# Designing a minibinder around a target tryptophan

A tryptophan on a helix sits at the heart of this site on the zinc/iron-chelating domain-containing protein from Myxococcales. The binder, 67 residues long, meets it with two helices and nearby loops. All structures and outcomes here are computed predictions, untested by experiment.

Target sequence: MTIDTRGVPECTRCGACCFSDAPDYLAVLGVDSERMGRDAERWTESHNGRLYMRLQDGHCGALQITGDGRYLCSIYEKRPDVCRWLERGSGHCRGELKTKSDRARAALVQLRSRETKPQG

Starting binder: PPYSVDEIEFIVKQILRMVEKFEKNNGEPASPKNYSKSLKKSIKMLLKDAKEKGLKEEAKILRKLLQ

Structure prediction before any mutation:
Amino acid sequence: MTIDTRGVPECTRCGACCFSDAPDYLAVLGVDSERMGRDAERWTESHNGRLYMRLQDGHCGALQITGDGRYLCSIYEKRPDVCRWLERGSGHCRGELKTKSDRARAALVQLRSRETKPQG
Amino acid sequence: PPYSVDEIEFIVKQILRMVEKFEKNNGEPASPKNYSKSLKKSIKMLLKDAKEKGLKEEAKILRKLLQ
Repeated sequence: MTIDTRGVPECTRCGACCFSDAPDYLAVLGVDSERMGRDAERWTESHNGRLYMRLQDGHCGALQITGDGRYLCSIYEKRPDVCRWLERGSGHCRGELKTKSDRARAALVQLRSRETKPQG
Repeated sequence: PPYSVDEIEFIVKQILRMVEKFEKNNGEPASPKNYSKSLKKSIKMLLKDAKEKGLKEEAKILRKLLQ
């Protein structure tokens, strides 16, 4: 069965599922931490004895947003399994897109606003 | 690789949170048609691991998620 991706942007143009205000949003399992290596030290933090991806400004800290409208995970090939569960077009992906696309867009708009301001 | 007992309990809670969120957004629980291939694979592996470790409640939940 092929997942239908109609109406779902390419993930590098979407970013929605990387956004959350919940510090326990993206669990990092032991196998994920091993895969991530030193990236785990950089991008995770502990809450109540469990590891999670650290959030920054309402999105995963490892998410890089570029002025040309890309949402790039700096550890994409090593990302936790929970991020892999949000495959483009899956029901869970579509739910994140539906509820968070405005946040992702707002973050890009905010970034572009900062980039167009005179250095001062 | 096999998860620890503690991790299996934790991962099941994470999956249930996703399923509940889907239900809240769509009015009905997620089913395997809605899962990514990686999520379905993970649930199947967790089910095998939970059965091996005697985690009957987690195994019951995981089995139900695959129906």

Each variant edits the baseline, the best binder so far, and is compared with it.

## 1. D6S

Problem: D6, in the binder's first helix, makes a salt bridge and a backbone hydrogen bond with target R50. Does predicted binding get worse or better with D6S?

Solution: Worse, most likely. S6 keeps the backbone bond but trades the salt bridge for a hydrogen bond. A neutral hydroxyl is probably a poorer partner for arginine than a carboxylate, and D6 stays.

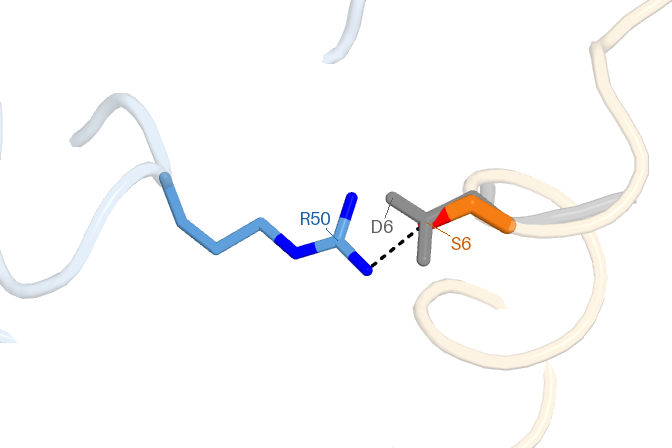
D6S beside target R50, with the old side chain gray, the new one orange and the target residue blue. Each close-up shows one of several predicted models, with close polar atoms joined by dashes; only those that persist from model to model count as bonds in the text.

## 2. I11M and L39M

Problem: I11, in the first helix, touches target L29 and W85, while L39, in the second, also touches W85. Is I11M with L39M neutral for binding?

Solution: No, it is predicted to be beneficial, and this variant becomes the baseline. Both methionines keep those contacts, and M39 adds target H92. Binder E7 gains target L29, while binder Q14 leaves target A27. Flexible side chains may fit better around the tryptophan, though neither edit can be credited alone.

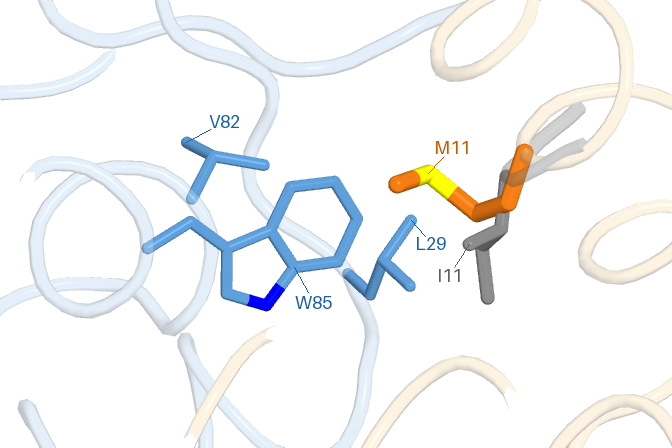
I11M with target L29, V82 and W85.

## 3. N26H

Problem: N26, in the first helix, has no lasting contact with the target. Say whether N26H hurts or helps binding.

Solution: Neither, by prediction. H26 hydrogen-bonds to the backbone of target G91, perhaps merely replacing a bond to water. The baseline stands.

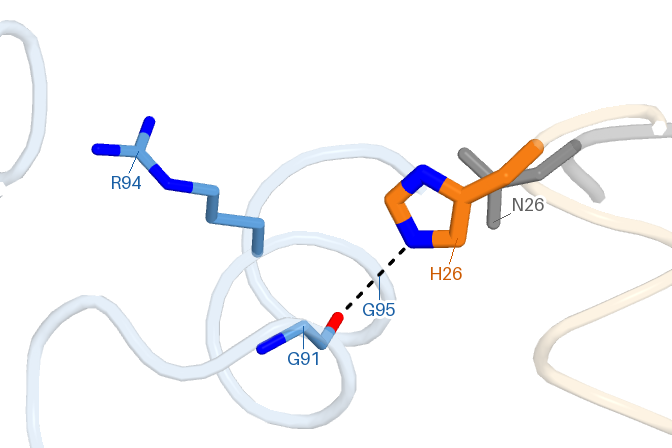
N26H near target G91, R94 and G95.

## 4. F10Q and N34L

Problem: First-helix F10 rests against target A27, L29, R50 and Y52, and loop residue N34 shares a backbone-to-backbone hydrogen bond with target G91. Is binding worse or better with F10Q and N34L?

Solution: Most likely neither, as modelled, so both are set aside. Q10 touches only R50, while L34 keeps the bond and leans against G91. A few contacts elsewhere also disappear. Either the ring is dispensable or leucine offsets its loss.

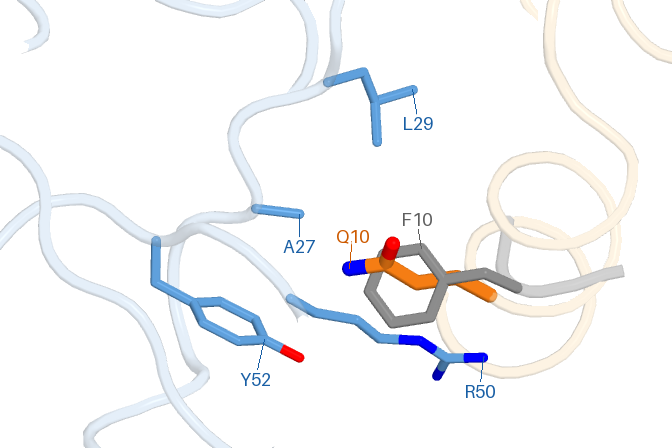
F10Q with target A27, L29, R50 and Y52.

## 5. K37R

Problem: K37, in the second helix, only grazes target E87. Is K37R neutral as far as binding goes?

Solution: Yes, it is predicted to be neutral, and K37 stays. R37 just brushes target M1 and E87, so exchanging positive side chains probably matters little here.

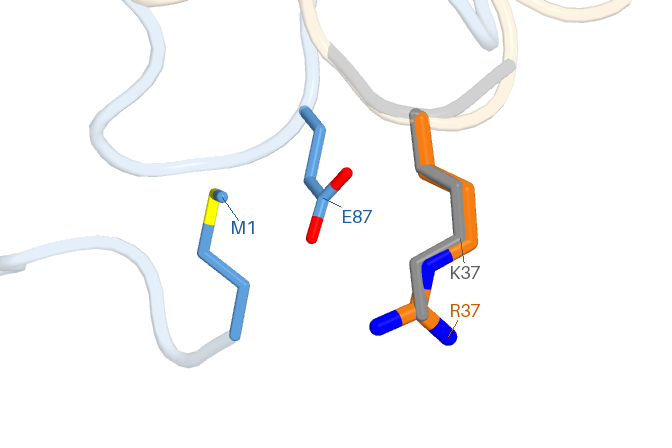
K37R near target M1 and E87.

## 6. E7M

Problem: First-helix E7 lies against target L29 and hydrogen-bonds to the backbone of target G30. Does E7M hurt or help?

Solution: It hurts predicted binding severely and is dropped. The binder can no longer be placed reliably, so its new contacts are unknown. Methionine cannot reproduce the carboxylate's hydrogen bond, which may anchor this end of the helix.

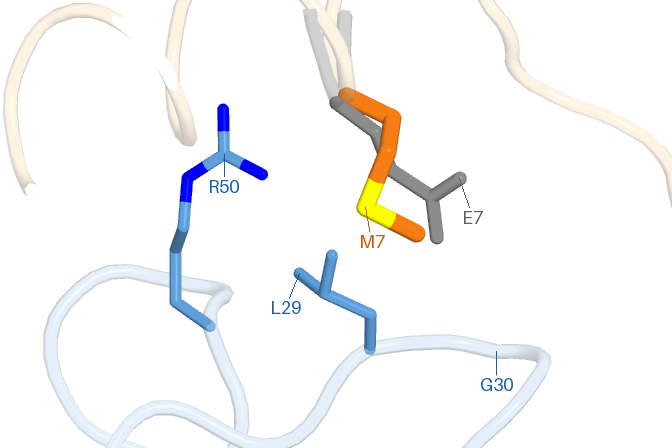
E7M, laid onto the baseline's pose, with target L29, G30 and R50.

## 7. M39Y

Problem: Second-helix M39 touches target W85 and H92. Does binding get worse or better with M39Y?

Solution: Most likely neither, according to the prediction. Y39 keeps both partners, suggesting room for a ring. Binder N25 gains target T99, and binder D6 loses its backbone bond to target R50. M39 remains.

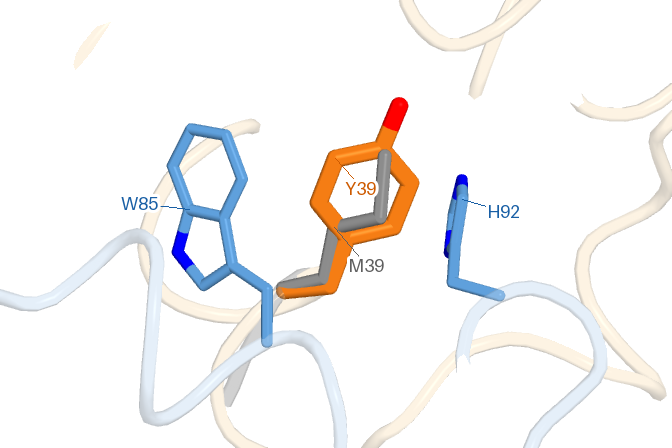
M39Y with target W85 and H92.

## 8. S42R

Problem: Second-helix S42 sits against target W85 and hydrogen-bonds to it. Is S42R a neutral edit?

Solution: No, it is predicted to be highly detrimental and is discarded. R42 still touches W85 and gains a salt bridge to target D81, but the hydrogen bond goes. Among other shifts, binder Y3 and E7 leave target L29, suggesting that the long side chain displaces the binder.

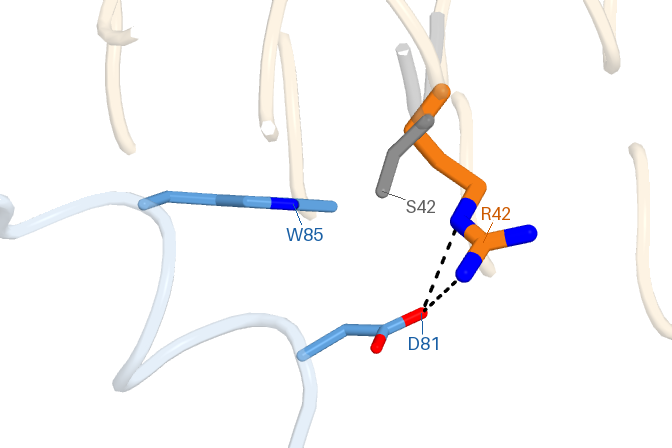
S42R with target D81 and W85.

## 9. K21D

Problem: First-helix K21 forms a salt bridge with target E96 but lies near the positive target K100. Say whether K21D hurts or helps.

Solution: Neither, in the model, so K21 stays. D21 finds no stable partner. The lysine's attraction and repulsion may roughly cancel, making both cheap to lose.

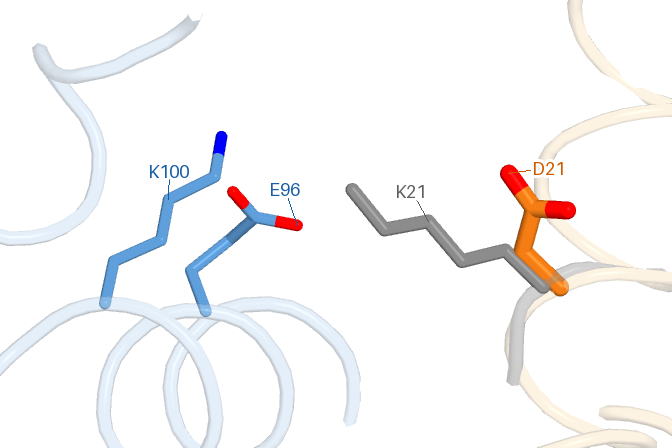
K21D near target E96 and K100.

## 10. E7H and A30M

Problem: E7 touches target L29 and bonds to the target G30 backbone, while loop residue A30 skims target H92. Is binding worse or better with E7H and A30M?

Solution: Far worse, by prediction, and neither is kept. No dependable arrangement of the complex emerges. Given the E7M result, losing glutamate is the likelier cause, although A30M may contribute.

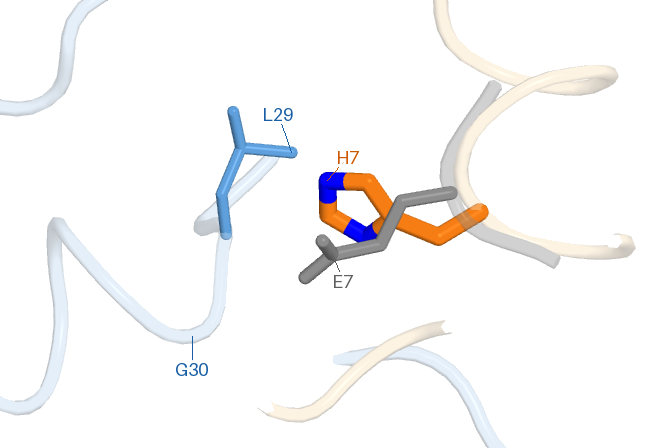
E7H with target L29 and G30.

## 11. K21Q and F22L

Problem: In the first helix, K21 pairs with target E96 near target K100, and F22 covers target G91 and H92. Is K21Q with F22L neutral?

Solution: Yes, computed binding is about the same, and the baseline holds. Q21 has no persistent contact, while L22 keeps both partners, so leucine may suffice there. The binder's backbone gains a hydrogen bond from M18 to target H92 and loses that from D6 to target R50.

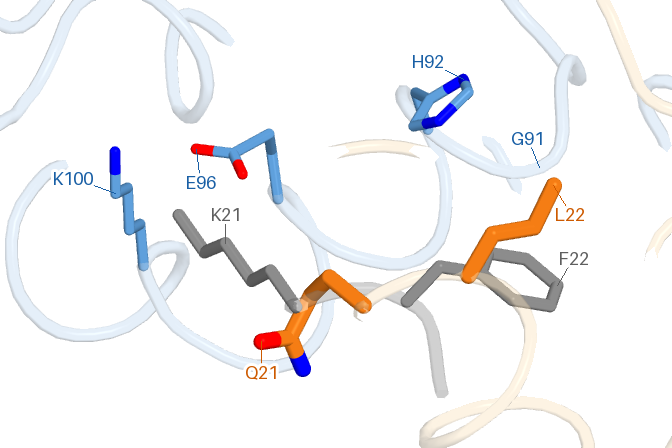
F22L and K21Q with target G91, H92, E96 and K100.

## 12. I15Y

Problem: First-helix I15 presses against target W85. Does I15Y hurt or help binding?

Solution: It is predicted to hurt greatly, so I15 stays. Y15 still touches W85, but binder S42 loses its hydrogen bond to that residue, and binder E7 leaves target L29. The larger ring probably crowds a close fit.

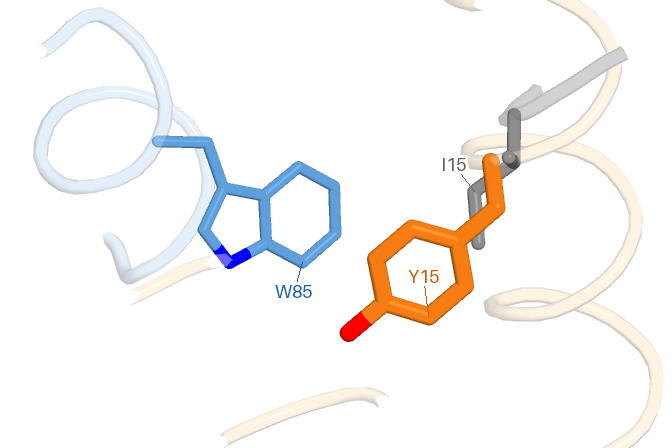
I15Y beside target W85.

## 13. K21N

Problem: K21 lies near opposite target charges, E96 and K100. Does binding get worse or better with K21N?

Solution: Most likely neither, as computed, and the edit is not kept. N21 holds no regular contact, again suggesting that lysine contributes little overall. Binder R17 gains a bond to the target D24 backbone, while binder D6 loses its backbone bond.

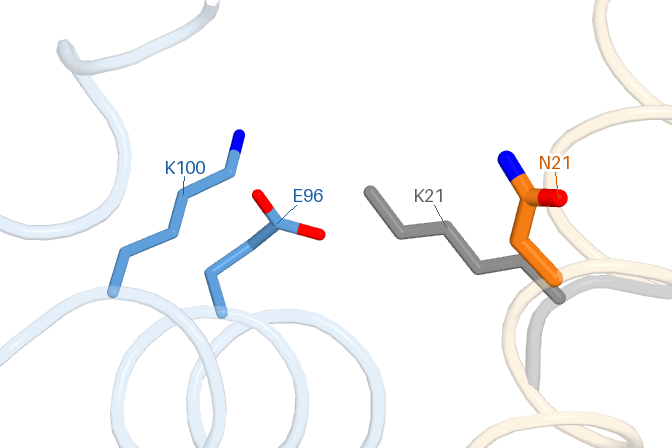
K21N near target E96 and K100.

## 14. N25I

Problem: N25, late in the first helix, hydrogen-bonds through its backbone to target K98. Is N25I neutral for binding?

Solution: No, it is predicted to be beneficial and joins the baseline. I25 settles against target G95 and T99, although binder D6 loses its backbone bond to target R50. Glycine leaves an open patch on the target helix, which a branched hydrophobic side chain probably covers well.

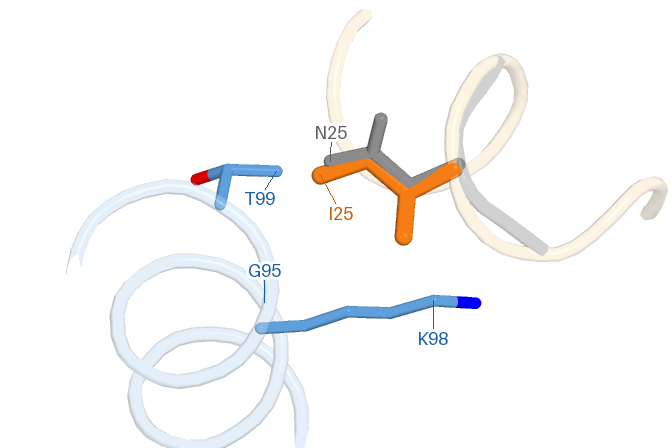
N25I with target G95, K98 and T99.

## 15. N26H and N34H

Problem: N26 still lacks a steady partner, and loop residue N34 bonds backbone to backbone with target G91. Say whether N26H with N34H hurts or helps.

Solution: Neither, by prediction, so the baseline is unchanged. H26 bonds to the G91 backbone and touches target R94, while binder I25 gains a backbone bond to target K98. H34 keeps the existing bond. The added contacts do not explain the flat result.

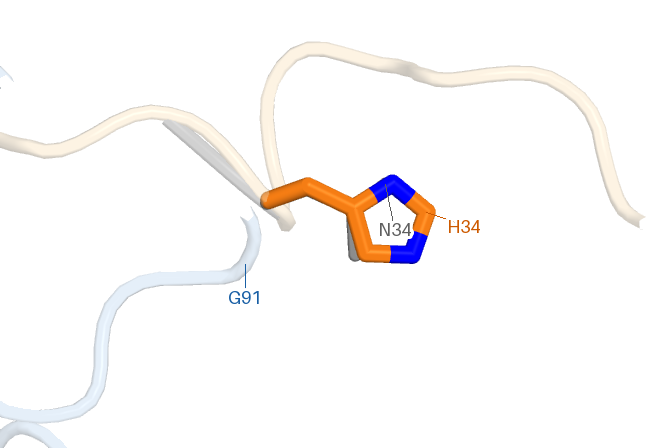
N34H beside target G91.

## 16. M11F

Problem: First-helix M11 nestles against target L29 and W85. Is binding worse or better with M11F?

Solution: Worse, the model suggests, and M11 stays. F11 keeps both contacts and adds target V82, but binder S38 loses its hydrogen bonds to the backbone of target R84 and W85. The rigid ring may nudge the second helix away.

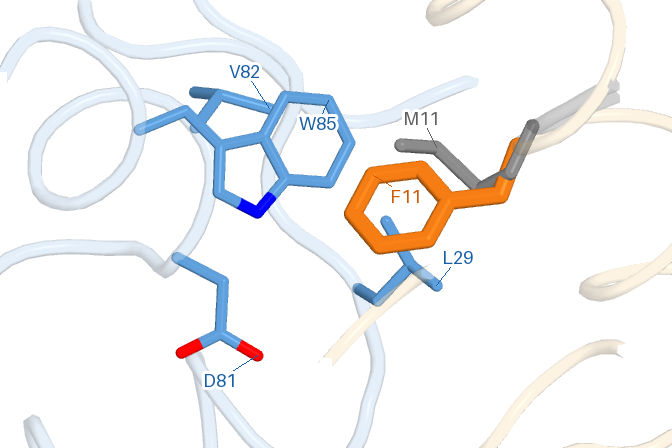
M11F with target L29, D81, V82 and W85.

## 17. N26H

Problem: N26, now beside binder I25, makes no sustained target contact. Is N26H alone neutral in this setting?

Solution: Yes, it is predicted to be neutral and is left out. H26 again reaches target G91 and R94, and the I25 backbone bonds to target K98. These contacts may be too exposed to water to add much.

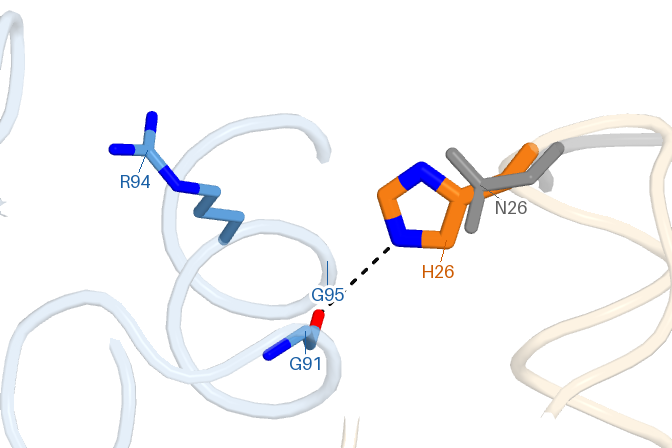
N26H with target G91, R94 and G95.

## 18. N34H and K37R

Problem: Loop residue N34 shares a backbone bond with target G91, and second-helix K37 scarcely reaches target E87. Do N34H and K37R together hurt or help?

Solution: Neither, as modelled, so the baseline stands. Both contacts persist, probably because one needs no particular side chain and the other is marginal.

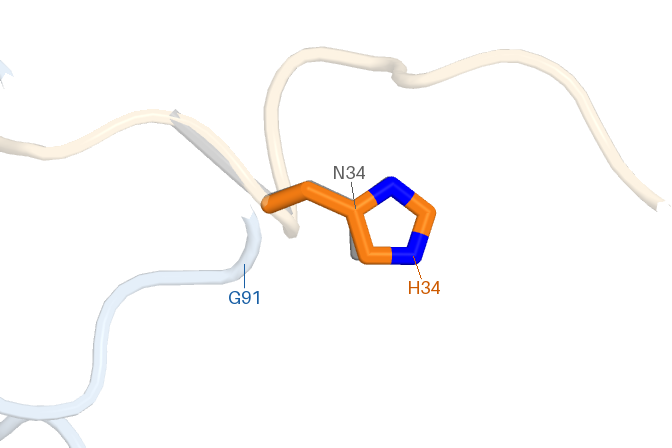
N34H next to target G91.

## 19. S38V and S42R

Problem: In the second helix, S38 touches target R84 and hydrogen-bonds to the backbone of target R84 and W85, while S42 touches and bonds to W85. Is binding worse or better with S38V and S42R?

Solution: Far worse, by prediction, and both are dropped. V38 touches R84 and W85, and R42 forms a salt bridge with target D81, but the serines' hydrogen bonds vanish. Binder E7 also loses target L29 and G30. S42R is very damaging alone, so valine's share is unclear.

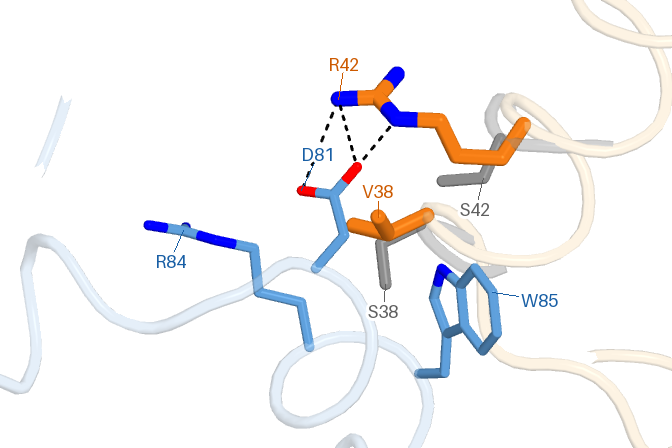
S38V and S42R with target D81, R84 and W85.

## What this target wants from a binder

The best design is variant 14, carrying I11M, L39M and N25I. It is predicted to bind far better than the starting design, with a confidently modelled interface.

Final binder: PPYSVDEIEFMVKQILRMVEKFEKINGEPASPKNYSKSMKKSIKMLLKDAKEKGLKEEAKILRKLLQ

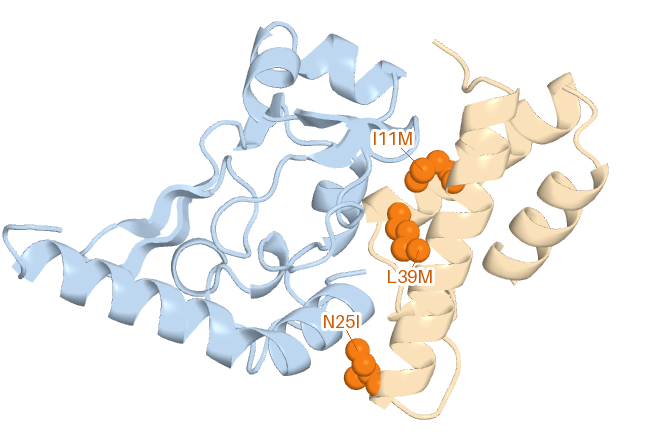
The final complex, with the target pale blue, the binder pale orange and the side chains from I11M, L39M and N25I as orange spheres.

The predictions favor a close hydrophobic fit around target W85, made by binder M11, I15, M18 and M39, with a small hydrogen-bonding serine at 42 and probably at 38. They also favor glutamate at binder position 7 for the target G30 backbone, aspartate at 6 for target R50, and a hydrophobic isoleucine at 25 for target G95 and T99.

Binder positions 21, 26 and 37 tolerate the edits tried, and 39 accepts tyrosine. Positions 10, 22 and 34 appear tolerant too, though only paired edits support this.

The predictions argue against removing the acids at binder positions 6 and 7, placing aromatic rings at 11 or 15, or putting arginine at 42. Around the tryptophan, they favor keeping the existing hydrogen bonds over adding bulk for a new contact.